Designing a minibinder against a PqqD family protein

The site on this PqqD family protein from Cystobacter poses a problem of mixed chemistry. Its strands display leucines and aromatic rings beside positively charged arginines, so a binder has to cover oily surface among groups that are costly to strip of water.

The target sequence: MSSQWRYTKTPDLRLRPLKEHGYLLVFTPSRPRLHWLNLNAWLIFELCDGKTEEQLRQAYVAAVSRKLSPEEAWSQLQAGLAQLERIDVVRKSEAKEVYI

The starting binder, 79 residues long: NNMSEEEKAKIAKEFLKENEKAVKKLSKEAKDILLEFVIRLAKIFKNEPEVVKALKKVAKFLEKNGGGDYSEFVYFLLQ

Predicted structure:
């Protein structure tokens, strides 16, 4: 129908898991700054592989369904995507129309 | 669902942890991992002065708040 945002990982990030503490260290050379992503933000970041916001919603809601209602998960996803974009850990772009 | 803008902002802040006090609570192992990561970044971005400057600030912060001896690392970064 209309254009949608797609979310990808910012290029040139440097990543280091702290698995025992449930954090992902992320360095953004463009800013330059070191960030700490908690488990939920880390999951949202991992899902940003070119998915649209709707695809992210479905994936995130399913992934956290044991702990959060769909409405809570959706609100977390929107807030998380906005924050990750603000610090340049993910980027959004308008989806192109299908070639056919 | 009626989650307020204040609640959304709180959730967004909880996703990121940049709190200086959080470093004091890290295990020794996690502090060592963080230091090793910063050293690796310094090697990768050696020729980018603004990145090196930021990494030196991180190293000094770890020295002050990490509870370990990071003096050799700080000396390396200041070369």
């Amino acid at each position: 129908m209309s254009s949608q945002w797609r979310y990808t990982k910012t290029p040139d990030l440097r990543l280091r898991p702290l698995k025992e503490h449930g954090y992902l260290l992320v360095f953004t050379p463009s800013r330059p700054r070191l960030h700490w992503l908690n488990l939920n933000a880390w999951l949202i970041f991992e899902l940003c592989d070119g998915k649209t916001e709707e695809q992210l919603r479905q994936a995130y809601v399913a992934a956290v369904s044991r702990k959060l209602s769909p409405e809570e998960a959706w609100s977390q996803l929107q807030a998380g995507l906005a924050q990750l974009e603000r610090i340049d850990v993910v980027r959004k772009s308008e989806a192109k129309e299908v070639y056919i | 669902n009626n989650m307020s803008e204040e609640e959304k902002a709180k959730i967004a802040k909880e996703f990121l942890k940049e709190n200086e006090k959080a470093v004091k609570k890290l295990s020794k192992e996690a502090k060592d991992i963080l230091l090793e990561f910063v050293i690796r970044l310094a090697k990768i971005f050696k020729n980018e002065p603004e990145v090196v400057k930021a990494l030196k600030k991180v190293a000094k912060f770890l020295e002050k708040n990490g509870g370990g001896d990071y003096s050799e690392f700080v000396y390396f970064l200041l070369q």

Initially, the binder's helix 2 lies across the target's strands, helix 3 meets target F27 and P32, and the loop before helix 2 meets target H21 and W36. All structures and binding outcomes here are computed predictions, not measurements. Each mutant makes replacements in the incumbent, the best binder so far.

1. Q: Briefly, what do K24S, I39A, R40I and I44L do to binding?
A: They are predicted to impair it. Binder K24 and I39 have no steady contacts to lose, while in helix 2, R40 sits near the like-charged target R16 and I44 rests on target R14. The mutant has no reliable pose, so the cause is unclear. The starting design remains the incumbent.

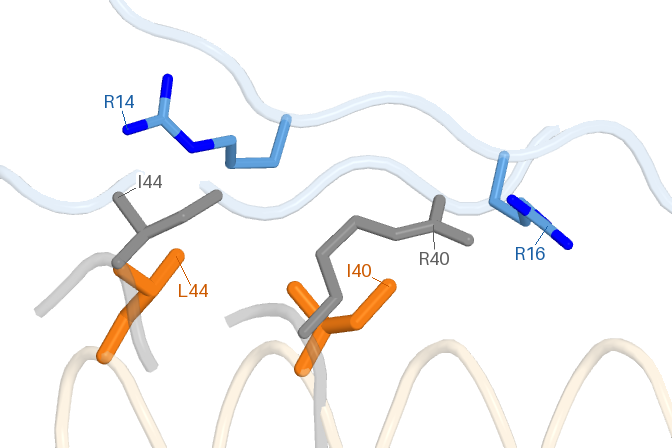
R40I and I44L near target R14 and R16, with old side chains gray, new ones orange and target residues blue. Throughout, dashed lines are the polar contacts of just the one model drawn; the text follows the consensus of the predictions, so the two can differ.

2. Q: Where does the F37R mutant land relative to the incumbent?
A: Below it in predicted binding. Binder F37, in helix 2, lies against target R14, L15, R16, L25, F27 and L34. With arginine there, no convincing complex forms, probably because a positive charge suits neither the oily residues nor the neighboring arginines. F37 stays.

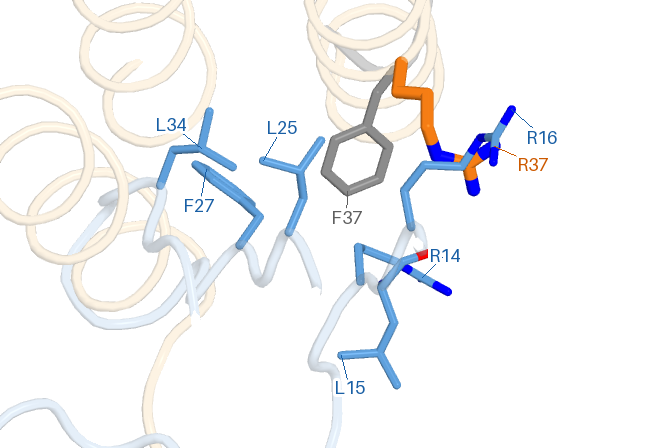
F37R laid onto the earlier pose, among target R14, L15, R16, L25, F27 and L34.

3. Q: Would E14L with A54Y be a step backward?
A: No, a predicted step forward. In helix 3, A54 touches only target P32. Tyrosine reaches target F27, P32, R33 and L34 and hydrogen-bonds to that leucine's backbone as the pose shifts. Binder position 14 makes no steady contact either way, so the ring is a plausible explanation, though the pair is not separated. Both replacements carry forward.

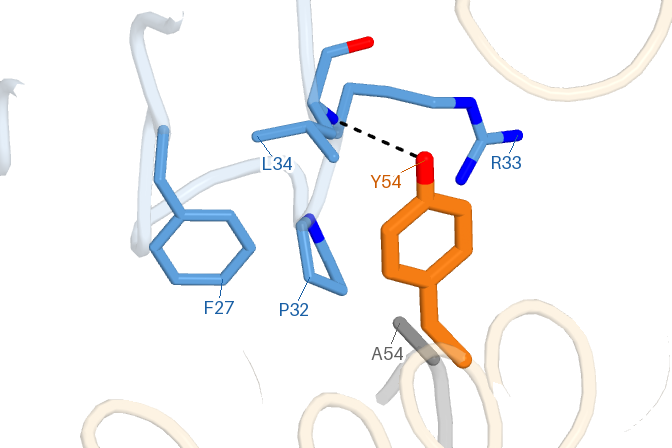
A54Y beside target F27, P32, R33 and L34.

4. Q: Frankly, are I11Y, K13L, E36G and E50V bad news for binding?
A: Yes, predicted binding suffers. The binder adopts a different pose, with Y11 of helix 1 against target L18 and H21. G36 gives up a salt bridge to target R16, V50 loses a faint touch on target P32, and binder position 13 stays out of contact. Glycine may also loosen helix 2. None is kept.

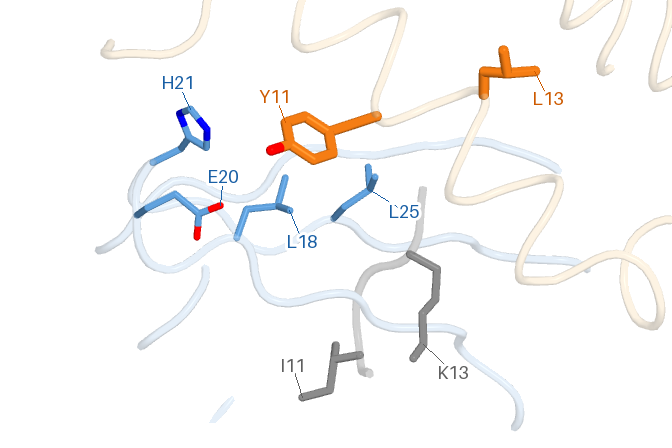
I11Y and K13L with target L18, E20, H21 and L25, the old binder laid onto the new pose.

5. Q: Is binding preserved, improved or reduced following A22K?
A: Improved, by prediction. In helix 1, A22 only grazes target W36, whereas lysine packs against it. Its long hydrocarbon stem probably covers the indole ring better than a methyl can. This mutant becomes the incumbent.

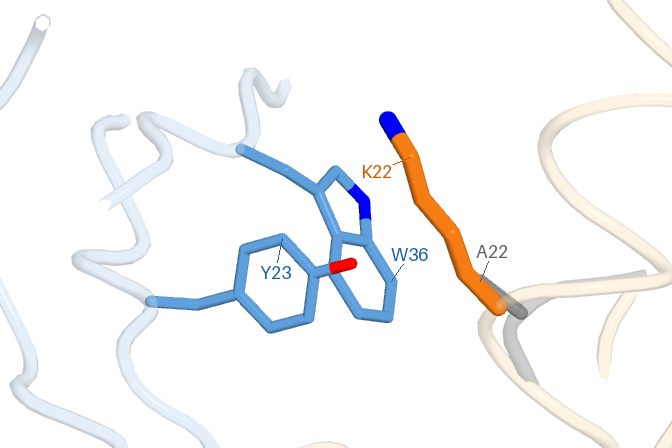
A22K beside target Y23 and W36.

6. Q: In terms of binding, is L26R with I33Q an improvement or a regression?
A: A large predicted regression. Binder loop residue 26 trades packing on target H21 and W36 for a hydrogen bond to the H21 backbone. Q33 keeps target L18 but loses R16. The pose shifts, binder K22 and V23 leave target W36, and binder S27 loses its backbone hydrogen bond to target H21. These polar side chains seem poor substitutes for nonpolar cover, and the incumbent stands.

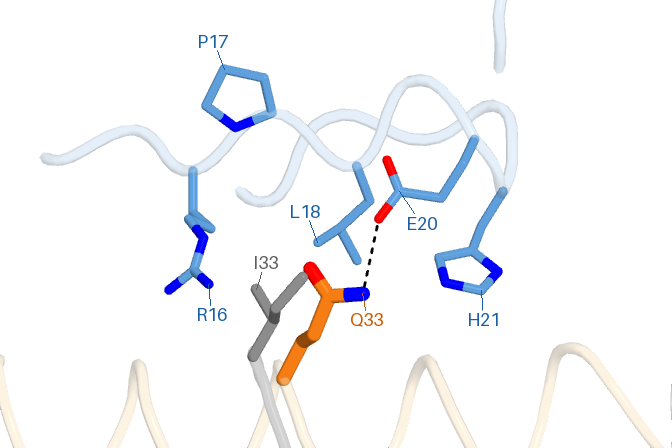
I33Q near target R16, P17, L18, E20 and H21.

7. Q: Briefly, what does Y54K do to binding?
A: It is predicted to impair it severely. Binder Y54 covers target F27, P32 and R33 and bonds to the backbone of target L34; the lysine mutant finds no dependable pose. Lysine lacks the flat ring and may be repelled by target R33. Y54 stays.

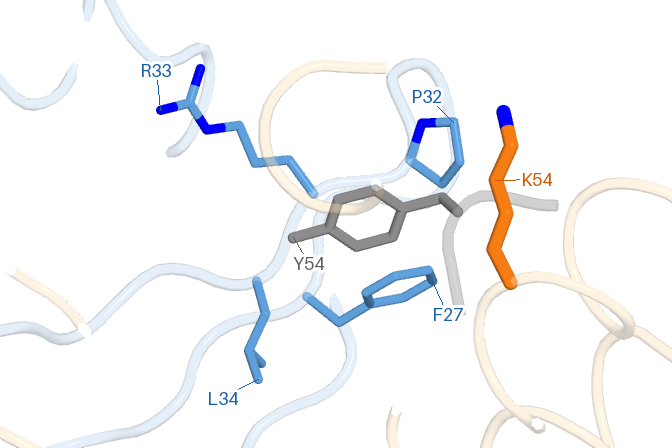
Y54K beside target F27, P32, R33 and L34.

8. Q: Where does the mutant with S27W, E29M, F37L and L41Y land relative to the incumbent?
A: Far below it in predicted binding. E29M removes a like charge near target E20, but the others alter established contacts: S27 hydrogen-bonds to target H21, F37 spans the strands, and L41 lies on target R14 and F27. No trustworthy pose emerges to show which matters most, and all are dropped.

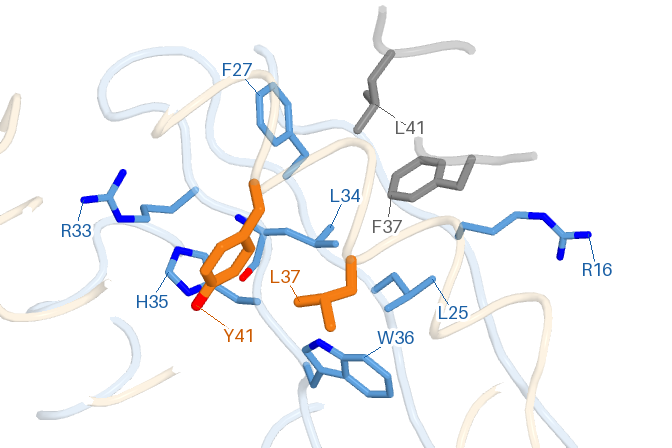
F37L and L41Y laid onto the earlier pose, near target R16, L25, F27 and L34.

9. Q: Would I11E, A30G and R40D be a step backward?
A: No, a step forward in modelled binding. Binder E11 forms a salt bridge with target R31 where isoleucine has no steady contact, and binder F15 gains packing on target R33. G30, like alanine, just brushes target L18 and H21. Neither R40 nor D40 holds a steady contact here, though added negative charge may suit this arginine-rich face. All three enter the incumbent.

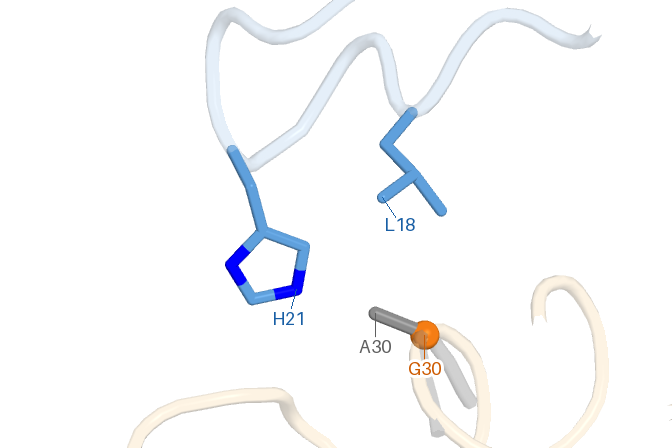
A30G beside target L18 and H21.

10. Q: Frankly, is V51A bad news for binding?
A: No, the prediction is about neutral. In helix 3, V51 packs against target F27 and P32, which alanine hardly reaches, and binder F37 also loses target F27. That packing appears dispensable here, but with nothing gained, the incumbent keeps V51.

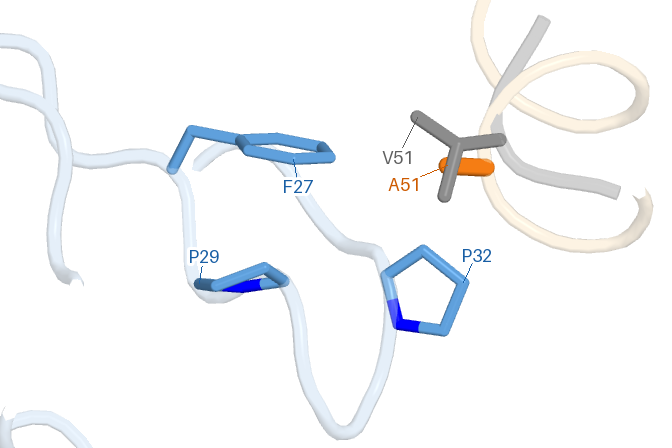
V51A near target F27, P29 and P32.

11. Q: Is binding preserved, improved or reduced following E11M, E18K, I33L and F45I?
A: Greatly reduced, by prediction. The mutant removes the acid that pairs with target R31, reshapes the side chain on target R16 and L18, and takes a loop's aromatic ring off target R14, F27 and P29. Binder E18 has no steady contact. Without a credible pose, these effects cannot be untangled. The incumbent holds.

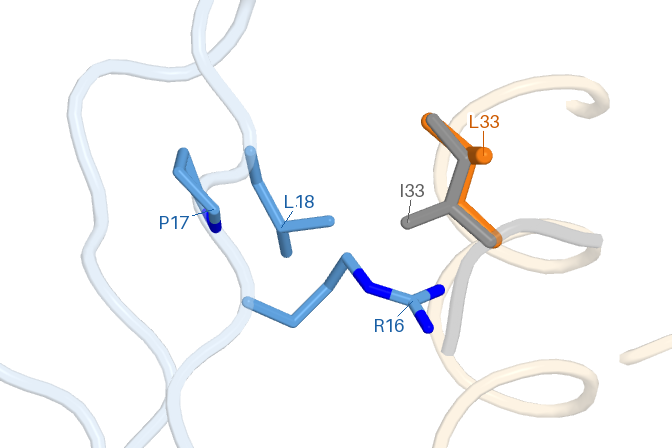
I33L beside target R16, P17 and L18.

12. Q: Are L14E, K25R, E36D and I44E together an improvement or a regression?
A: An improvement in predicted binding. In helix 2, E44 keeps isoleucine's packing on target R14 and adds a salt bridge to it, while D36 comes just within reach of target R16. Binder residue 25 still skims target H21, E14 has no steady contact, and F15 leaves target R33. The new charge pair plausibly helps, but is not tested alone. All four carry forward.

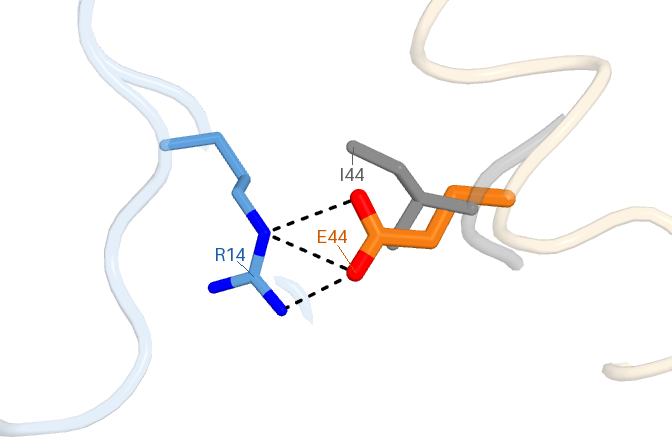
I44E beside target R14.

13. Q: Briefly, what do F15L and Y54L do to binding?
A: They are expected to impair it. In helix 1, residue 15 loses its contact with target L34. Binder L54 still covers target F27, P32 and R33, but neither packs on nor hydrogen-bonds to target L34. Both replacements release the same leucine, which may explain the decline. Both rings stay.

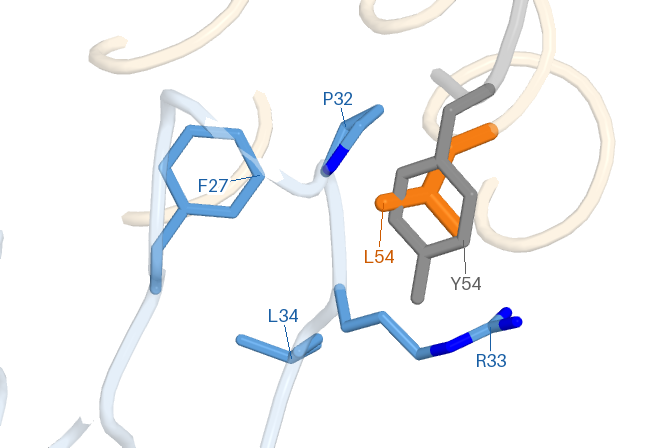
Y54L beside target F27, P32, R33 and L34.

14. Q: Where does the mutant with V23T, R25S, F37I and F45M land relative to the incumbent?
A: Far below it, by prediction. In the incumbent, V23 rests on target W36, R25 grazes target H21, and F37 and F45 both reach target R14 and F27. The mutant cannot be placed with confidence. Losing two broad rings is a likely burden, though the polar T23 may contribute. Nothing carries forward.

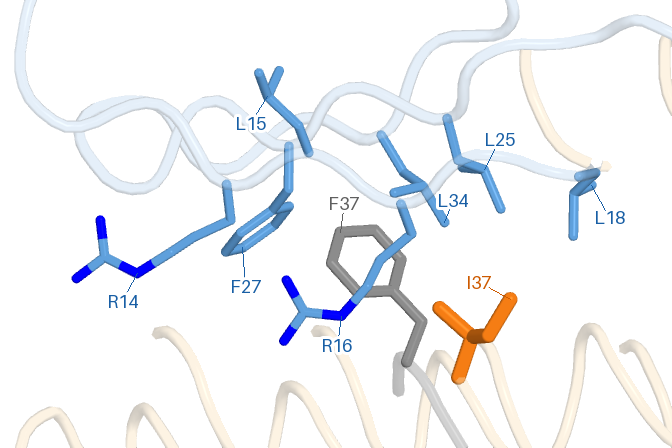
F37I among target R14, L15, R16, L18, L25, F27 and L34.

15. Q: Would G30N, L34F, E44R and Y54V be a step backward?
A: Yes, predicted binding worsens sharply. Binder R44 puts a like charge by target R14 in place of a salt bridge, and V54 retains only target P32. Binder N30 packs on target L18 and hydrogen-bonds to target H21 and the K19 backbone, but binder L26 and S27 lose their hold on H21. Binder F34 adds target L34, and I33 adds target K19. The losses apparently outweigh these gains, and the incumbent stands.

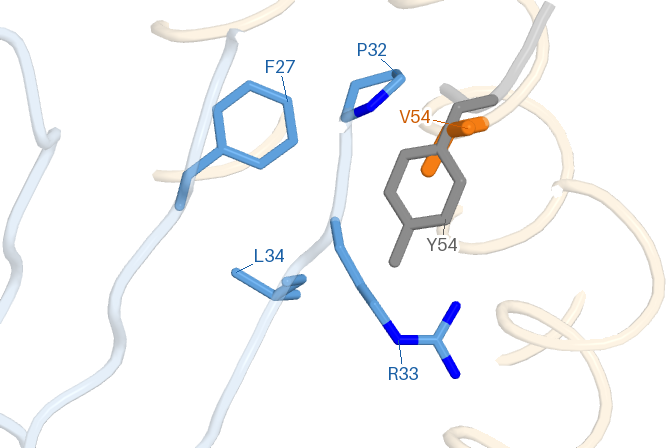
Y54V beside target F27, P32, R33 and L34.

16. Q: Frankly, is L34A bad news for binding?
A: Yes, modelled binding suffers. Binder L34, in helix 2, packs against target L25 and W36, while alanine only brushes target L18 and L25. A methyl probably leaves this oily patch underfilled, despite a new contact between binder L55 and target F27. The leucine stays.

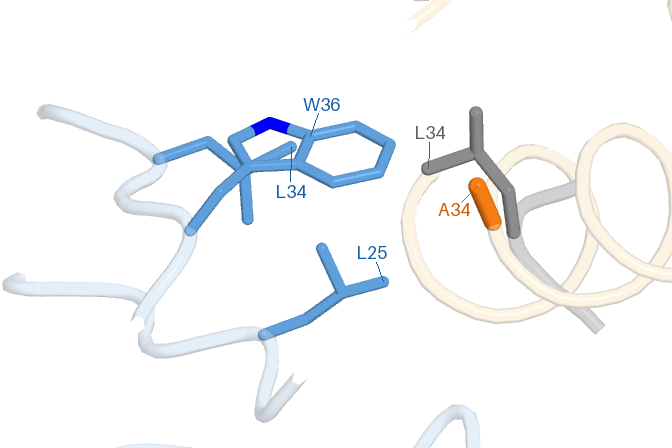
Binder L34A near target L25, L34 and W36.

The best design overall is mutant 12, predicted to bind far better than the start. It carries I11E, A22K, K25R, A30G, E36D, R40D, I44E and A54Y, with position 14 back at glutamate.

Its sequence: NNMSEEEKAKEAKEFLKENEKKVKRLSKEGKDILLDFVIDLAKEFKNEPEVVKYLKKVAKFLEKNGGGDYSEFVYFLLQ

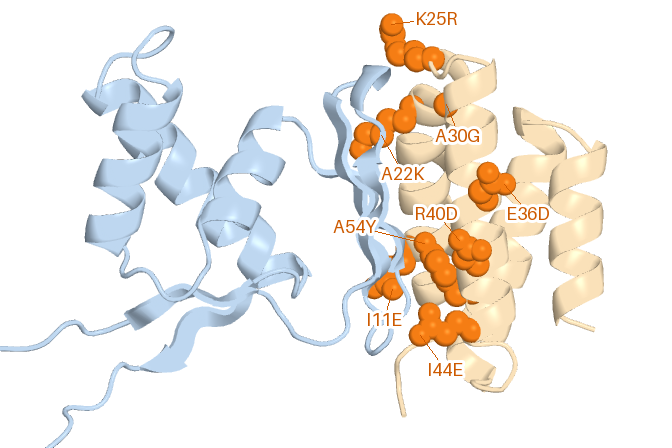
The final complex, with the target pale blue, the binder pale orange and side chains that differ from the start as orange spheres.

The predictions favor a nonpolar center with acidic edges. Binder F37 spans the target's strands, flanked by I33, L34, L41 and F45, while Y54 supplies both a ring and a hydrogen bond to the backbone of target L34. Single replacements support an aromatic at 37, tyrosine at 54, a sizable nonpolar side chain at 34 and a long one at 22, whereas 51 tolerates alanine. Binder K22, V23 and L26 cover target W36, and binder N19 hydrogen-bonds to it. Binder S27 bonds to target H21, and binder F15 rests on target L34.

At the edge, binder D40 and E44 pair with target R16 and R14 in the final model, although their benefit is seen only alongside other replacements. The predictions disfavor positive charge at binder 37 and 54, and probably 44, along with shrinking the interface rings or buying new hydrogen bonds at the cost of packing around target H21 and W36.